The target is a high-potential iron-sulfur protein from Pseudomonadota, a member of a family of small bacterial electron carriers.

Its sequence is: MPLTRRHFMILVTSVASTTVLPNGAQAAAPVLSENDPTALALGYKADASKVDKAKFSRYQSGQTCANCQLYQGAAGSEMGPCSTYGGKLVFAKGWCNAYVKKT

The starting binder, a 94-residue minibinder, is: SQEKQQLQKIIPNLIPIIALMDDPGSQELLQIVLKVKKEGKKKSPREVAKKLLKIVKKLKKHVKKKNGKTSKEEKEELEEELDKHEEQLQKILR

Structure prediction before any mutation:
Amino acid sequence: MPLTRRHFMILVTSVASTTVLPNGAQAAAPVLSENDPTALALGYKADASKVDKAKFSRYQSGQTCANCQLYQGAAGSEMGPCSTYGGKLVFAKGWCNAYVKKT
Amino acid sequence: SQEKQQLQKIIPNLIPIIALMDDPGSQELLQIVLKVKKEGKKKSPREVAKKLLKIVKKLKKHVKKKNGKTSKEEKEELEEELDKHEEQLQKILR
Repeated sequence: MPLTRRHFMILVTSVASTTVLPNGAQAAAPVLSENDPTALALGYKADASKVDKAKFSRYQSGQTCANCQLYQGAAGSEMGPCSTYGGKLVFAKGWCNAYVKKT
Repeated sequence: SQEKQQLQKIIPNLIPIIALMDDPGSQELLQIVLKVKKEGKKKSPREVAKKLLKIVKKLKKHVKKKNGKTSKEEKEELEEELDKHEEQLQKILR
């Protein structure tokens, strides 16, 4: 089913609403579900090896949240906040189509 | 400021829109948006708004040109959302 105008607006608004998460409150930050509407649209997988490479052809081996500019988790952490999902926690070994190599 | 708060809301909303387009031009725009986000902490709201407006206009052009994987309804929804952001940025600049 294609995205409707209302469904898409909810998706974008939800991302904006979560950008104001409390600092340091890891227990308050939800873990991003692979079934989250934004996660589904961007092909997020908690394990990058499970990415649908046929649909998301930009994926290249070695690309993970751990080396993504949008990942805000500490170096070596198992998971951390991601700006794409309004600070929801993503797995460091995951990937999504918003991937940008960290500089 | 109230203008900085508005800009802080616009920037994260652009990221998933750009990523949904899934083409080489959209990846360049994503890098530019992230640079604006990083530099915007040190710049005036008007200067940031000028840069974001250029990005939004380029993004609208990319959405109109993209014919592959994006449906007509999805393009219209993306264009409508981008028009809302463009209007918000123009108000800051006026």

The site considered here includes the target's largely hydrophobic N-terminal stretch, a helical segment bearing Thr38, Ala41 and Leu42, and loops containing Arg58, Leu70, Thr84 and Asn97 to Val100. Every structure and binding effect described is a computational prediction, with no experimental measurement behind it. Each round makes replacements in the baseline, the best binder so far, and is judged against it. The starting design has no reliably modelled placement on the target.

In the Ala19Phe + Leu30Phe + Glu74Asp + Leu78Ala variant, the binder's predicted hold on the target is weaker. This first round adds aromatic bulk to helices 1 and 2 and shortens side chains in helix 4. Neither design docks convincingly, so contacts cannot explain the loss.

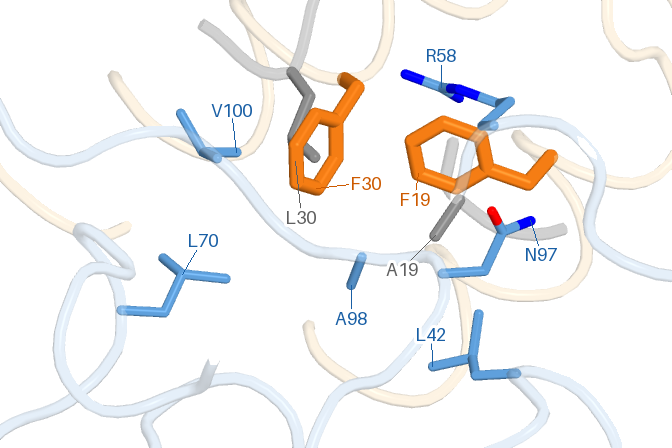
Ala19Phe and Leu30Phe with target Leu42, Arg58, Leu70 and Ala98; in close-ups, old side chains are gray, new ones orange and target residues blue. Here and below, any dashes link polar atoms that lie close in one sampled model; some don't hold up in repeat predictions, and the text doesn't count them.

Predicted binding, given Glu80Gln, stays about level. The replacement removes a negative charge from helix 4 while preserving size, but the binder still finds no definite position, and the baseline stands.

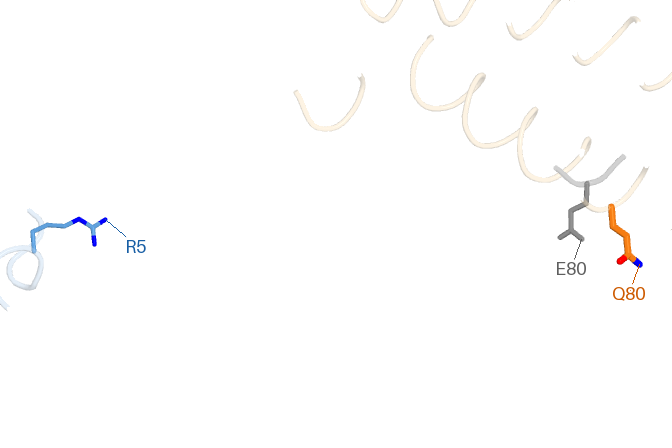
Glu80Gln with target Arg5.

Leu30Val + Glu77Lys + Glu81Ala appears inconsequential for modelled binding. Shortening a hydrophobic side chain in helix 2 and removing acidic ones from helix 4 leaves the placement unresolved, and the replacements are dropped.

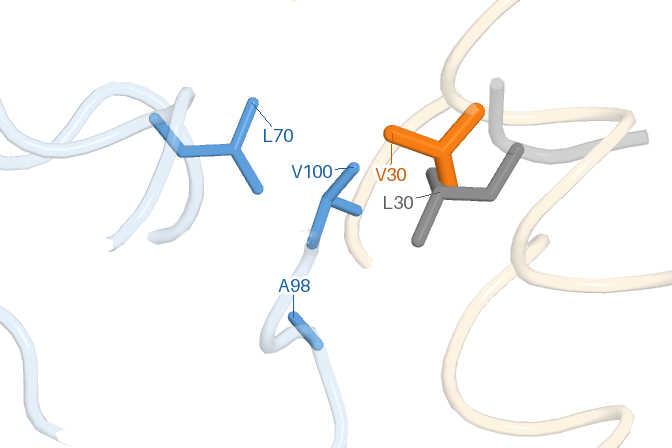
Leu30Val with target Leu70, Ala98 and Val100.

In the Asn13Gln variant, the computed hold is essentially unchanged. This helix 1 amide grows by a methylene group, with no dependable interface to read before or after. The starting design remains the baseline.

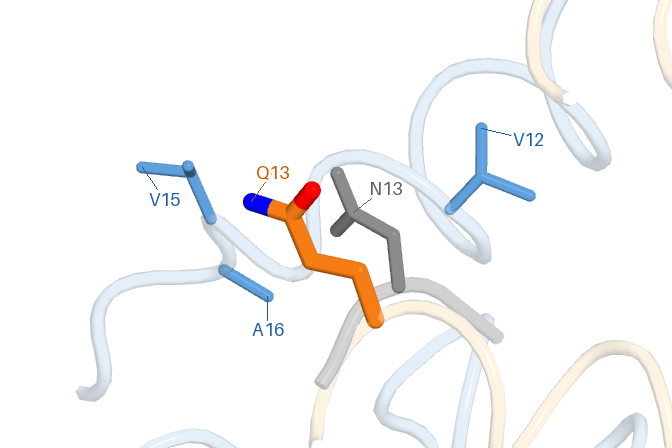
Asn13Gln with target Val12, Val15 and Ala16.

Given Lys9Gln + Leu20Tyr + Leu34Ser + Lys75Arg, predicted binding rises, and the variant becomes the baseline. A defined complex now emerges. In helix 1, Tyr20 lies against target Arg5 and Ala41, while Gln9 grazes target Val15. Ser34 in helix 2 meets target Val100, and Arg75 in helix 4 makes no persistent contact. The broad tyrosine ring is a plausible anchor, although its contribution cannot be separated from the others.

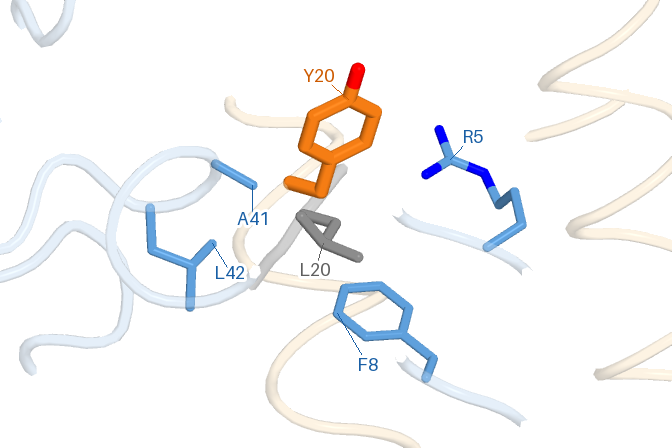
Leu20Tyr with target Arg5, Phe8, Ala41 and Leu42.

Leu30Gln + Lys37Asn + Glu81Arg appears severely detrimental to predicted binding, and the defined complex is lost. In the baseline, helix 2 rests Leu30 on target Ala98 and Val100 and hydrogen-bonds to target Ser83 through Lys37, while Glu81 only brushes target Val12. Polar glutamine may suit the nonpolar patch poorly, and asparagine may be too short to reach the serine.

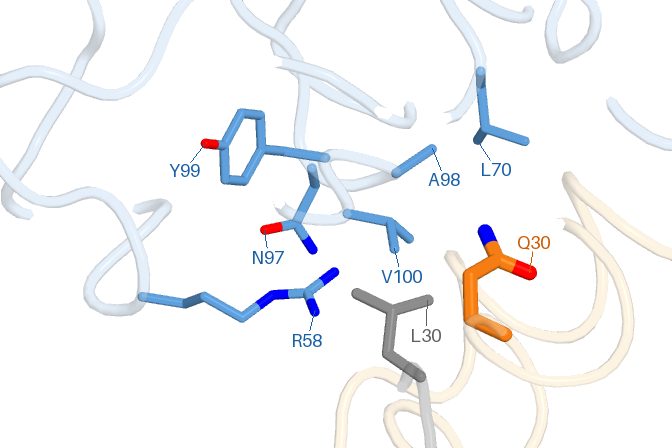
Leu30Gln with target Leu70, Ala98, Val100 and neighbouring residues.

In the His85Asn variant, the modelled hold is about the same, and the baseline is kept. Neither side chain at this helix 4 position engages the target steadily. Elsewhere, the salt bridge to target Arg5 passes from binder Glu74 to Glu73, Glu74 settles against target Thr4 and Phe8, and binder Ser26 loses its hydrogen bond to target Arg58. These shifts seem to balance out.

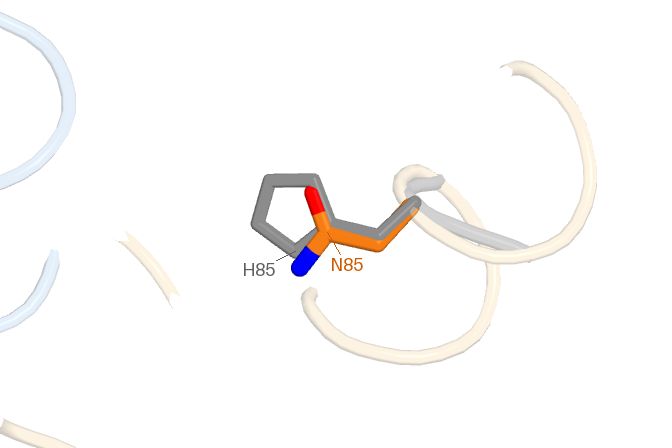
His85Asn, with the old binder laid onto the new pose and no target residue close enough to be drawn.

Predicted binding, given Ala19Val, drops sharply. Ala19 in helix 1 nestles against target Leu42 and Ala98, and its backbone hydrogen-bonds to target Asn97. With valine, the binder no longer docks reliably. Since this replacement is made alone, the position is clearly sensitive, probably because the helix approaches too closely to admit a larger, branched side chain.

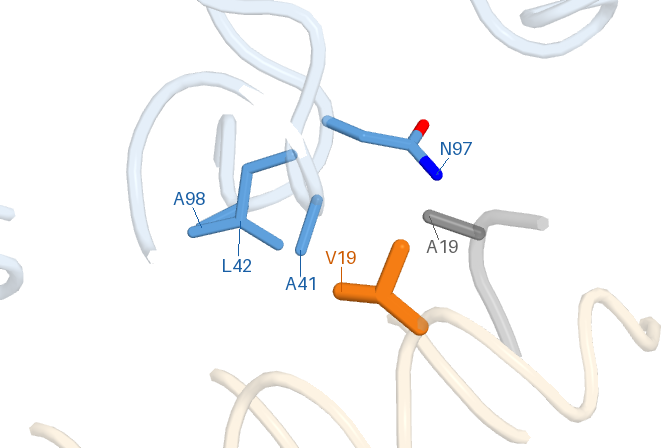
Ala19Val with target Ala41, Leu42, Asn97 and Ala98.

Pro16Ile appears highly beneficial to predicted binding and is carried forward. Proline at this helix 1 position touches target Phe8, whereas isoleucine packs against target Thr38. Isoleucine offers more hydrophobic surface and restores the backbone amide hydrogen that proline lacks, so both packing and helix regularity may improve. The gain comes even though binder Ser26 and Gln27 lose contact with target Arg58.

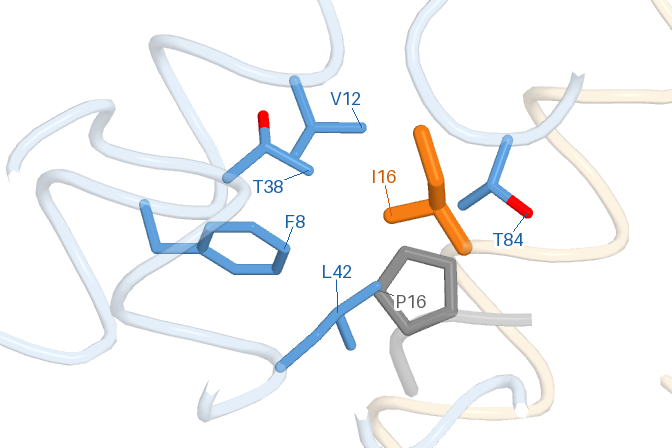
Pro16Ile with target Phe8, Val12, Thr38, Leu42 and Thr84.

In the Pro12Arg + Ser34Ala + Glu81Thr variant, the predicted hold is stronger, and this becomes the baseline. Where Pro12 in helix 1 skims target Ser83 and Thr84, arginine lies along Thr84 and hydrogen-bonds to its backbone. Position 34 moves from target Gln69 to Val100, a suitable partner for a methyl group. Thr81 in helix 4 meets target Val15 and Ala16, where glutamate had no lasting contact. The binder also shifts, bringing its Gln5 onto target Val20 and its Asn13 into a hydrogen bond with the backbone of target Val15. No single replacement can be credited.

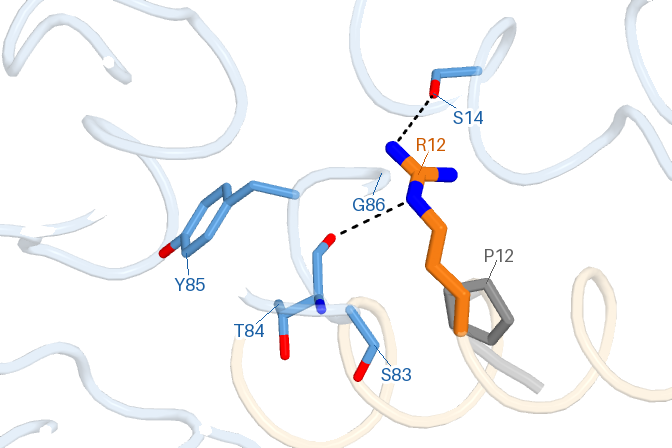
Pro12Arg with target Ser14, Ser83, Thr84, Tyr85 and Gly86.

Given Ile15Trp, computed binding drops. Ile15 in helix 1 rests on target Leu70. Tryptophan keeps that contact, extends to Ala98 and Val100, and hydrogen-bonds to the Ala98 backbone. Despite further gains nearby, binder Arg12, Ala19 and Leu30 lose their packing on target Thr84, Leu42 and Ala98, respectively. The large ring seems to win its contacts by displacing better-fitting neighbours, and isoleucine is retained.

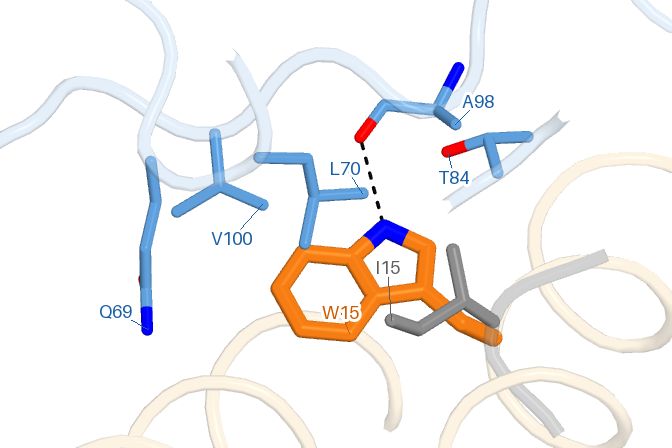
Ile15Trp with target Leu70, Ala98, Val100 and neighbouring residues.

Ile17Val + Tyr20Phe + Asp23Ser + Leu30Tyr appears very damaging to predicted binding, leaving no credible placement. In the baseline, Ile17 in helix 1 touches target Val15, Tyr20 sits among target Leu3, Phe8, Leu11 and Ala41, and Leu30 meets target Ala98. Asp23, in the loop after helix 1, has no stable partner. Reduced packing at 17, the missing hydroxyl at 20 or crowding at 30 could each contribute.

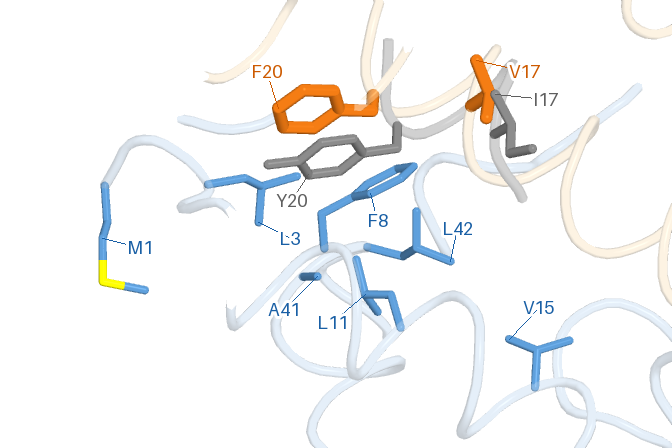
Tyr20Phe and Ile17Val with target Leu3, Phe8, Leu11, Val15 and Ala41.

In the Asp22Glu + Asp23Gly + Ser26Glu + Leu30Arg variant, the predicted hold is much weaker. Asp22 in the binder's loop forms a salt bridge with target Arg58 and a hydrogen bond to target Asn97, but the longer glutamate only grazes Arg58. Position 23 stays uninvolved. In helix 2, the previously idle position 26 takes up the salt bridge. Arg30 hydrogen-bonds to the backbone of target Asn97 and Tyr99, yet gives up leucine's packing and brings a positive charge close to Arg58. That repulsion, and the loss of helix 1 contacts at Gln5, Arg12 and Asn13, probably outweighs the new bonds.

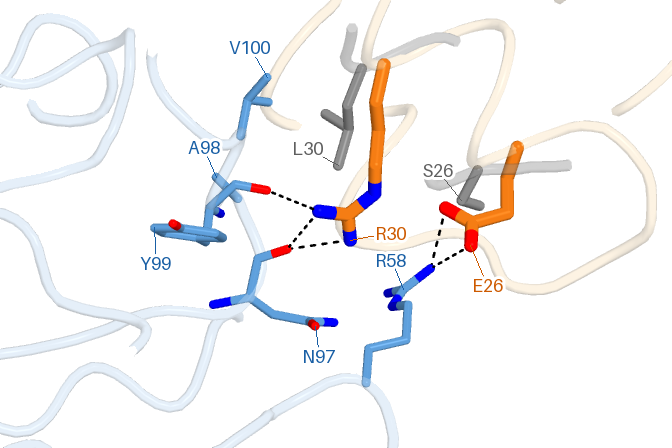
Leu30Arg and Ser26Glu with target Arg58 and Asn97 to Val100.

Modelled binding, given Asn13Phe + Ala19Met + Glu74Met, falls steeply, and the complex becomes indeterminate. Baseline Asn13 hydrogen-bonds to the backbone of target Val15 and Ser17, which a phenylalanine side chain cannot do. Methionine enlarges position 19, where valine already seemed too big, and replaces the glutamate lying against target Phe8. Either helix 1 replacement might account for the loss.

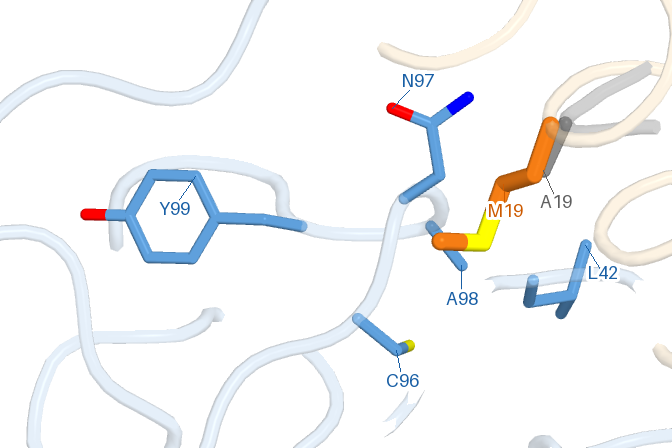
Ala19Met, with the variant laid onto the earlier design's pose, beside target Leu42 and Cys96 to Tyr99.

Ile10Thr + Tyr20Ile + Gln31Val appears detrimental to predicted binding. Thr10 in helix 1 loses isoleucine's contact with target Thr18. Ile20 keeps only target Leu11 from the cluster around the tyrosine, and position 31 in helix 2 remains marginal to target Val100. Binder Gln27 reaches target Arg58, but the Arg12 hydrogen bond and the salt bridge from binder Glu73 to target Arg5 disappear. The smaller helix 1 side chains likely leave nonpolar surface uncovered.

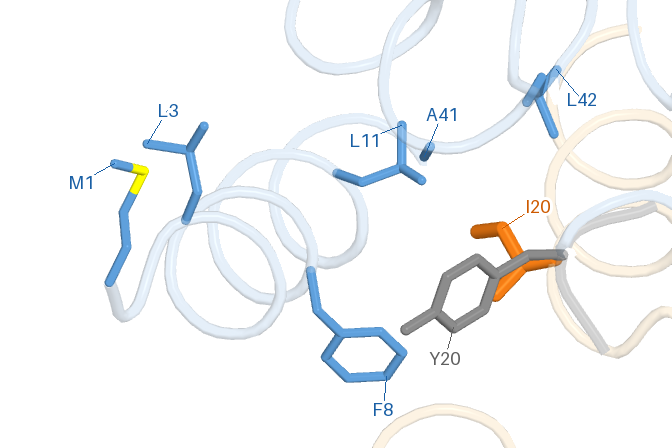
Tyr20Ile with target Leu3, Phe8, Leu11, Ala41 and neighbouring residues.

In the Ile10Trp + Leu30Thr + Glu77Leu variant, the expected hold is weaker. Trp10 stays on target Thr18 and adds a hydrogen bond to its backbone, while Leu77 in helix 4 extends glutamate's contact with target Phe8 to Met9. Thr30, however, moves from target Ala98 to Val100, binder Ala34 loses Val100, and Arg12 again loses its hydrogen bond. The contacts do not settle the cause, though the disturbed seating of helix 2 may matter.

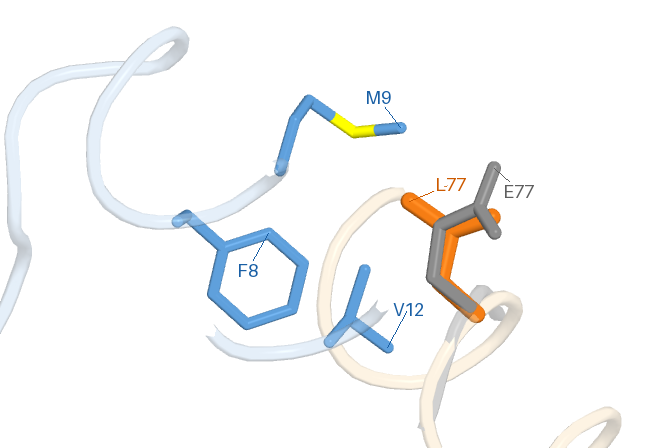
Glu77Leu with target Phe8, Met9 and Val12.

Given Arg12Trp + Ala19Pro + Ala34Ser, predicted binding drops heavily, with no trustworthy complex remaining. Tryptophan may be unable to reproduce arginine's bond to target Thr84, and proline could distort helix 1 where its backbone meets target Asn97. Serine replaces the alanine on target Val100, but was tolerated in earlier baselines and is the less likely cause.

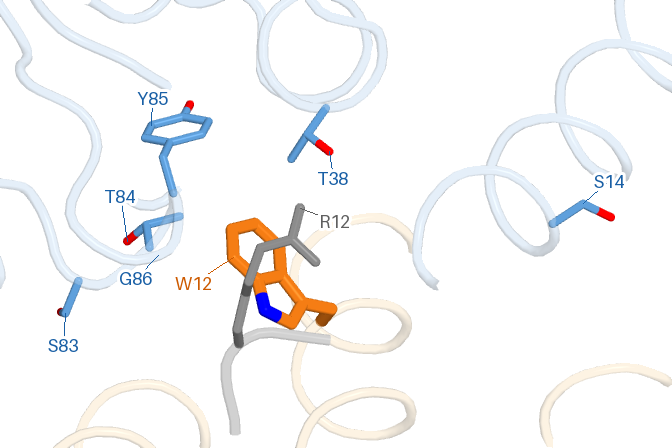
Arg12Trp with target Ser14, Thr38 and Ser83 to Gly86.

Arg12Glu + Ile16Val + Asp22Glu appears strongly detrimental to computed binding. Glu12 loses the hydrogen bond to target Thr84 and merely skims Ser83 and Gly86, as might be expected when an acceptor replaces a donor. Ile16 spans target Leu11, Val15 and Thr38, whereas the shorter valine meets Thr38 and Thr84. Glu22 keeps the bond to target Asn97 but again lacks the Arg58 salt bridge. The binder shifts and, despite new contacts elsewhere, gives up ones with target Val15 and Val20.

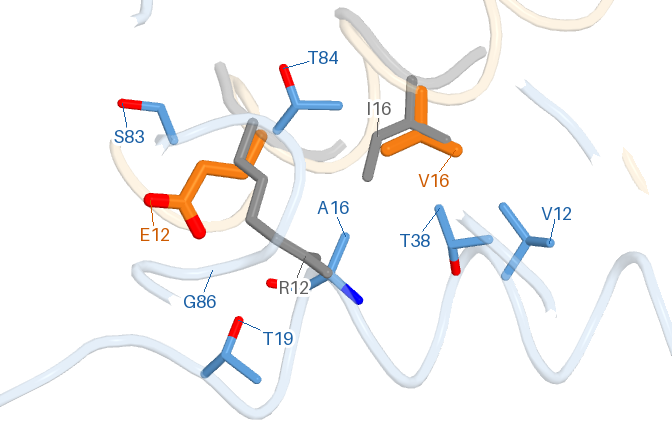
Ile16Val and Arg12Glu with target Val12, Thr38, Ser83, Thr84 and neighbouring residues.

The best design is therefore the baseline established in the tenth round, which differs from the start by Lys9Gln + Pro12Arg + Pro16Ile + Leu20Tyr + Leu34Ala + Lys75Arg + Glu81Thr. It is predicted to bind far better than the starting design, through a confidently modelled interface.

Its sequence is: SQEKQQLQQIIRNLIIIIAYMDDPGSQELLQIVAKVKKEGKKKSPREVAKKLLKIVKKLKKHVKKKNGKTSKEEREELEETLDKHEEQLQKILR

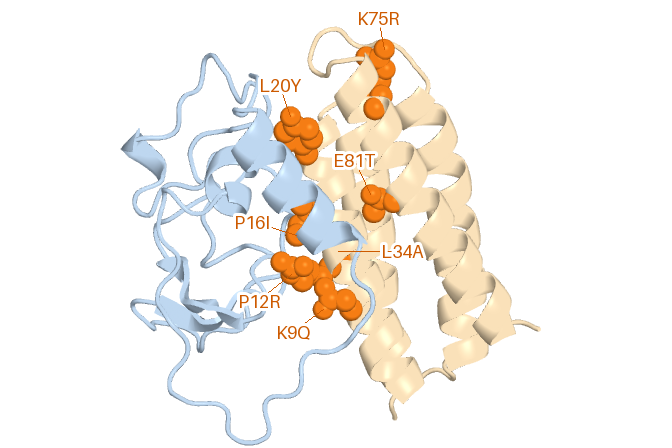
The whole final complex, with the target pale blue, the binder pale orange and side chains that differ from the start as orange spheres.

Against this target, the predictions favor an interface carried mainly by binder helix 1. The clearest preferences, each tested alone, are isoleucine over proline at 16, alanine over valine at 19 and isoleucine over tryptophan at 15. Together these supply hydrophobic packing that fits closely around target Leu11, Val15, Thr38, Leu42, Leu70 and Ala98.

Evidence from combined replacements supports tyrosine at 20 for the cluster around target Phe8, hydrogen-bond donors at 12 and 13 for exposed target backbone, and a short aspartate at 22 for target Arg58 and Asn97. Leu30 and Ala34 provide nonpolar contact with target Ala98 and Val100. Helix 4 completes the modelled interface by covering target Phe8, Val15 and Ala16 and pairing Glu73 with target Arg5.

The predictions disfavor proline at 16, any of the larger residues tried at 19, and probably positive charge beside target Arg58. They also caution against bulky side chains that gain contacts of their own while unseating their neighbours.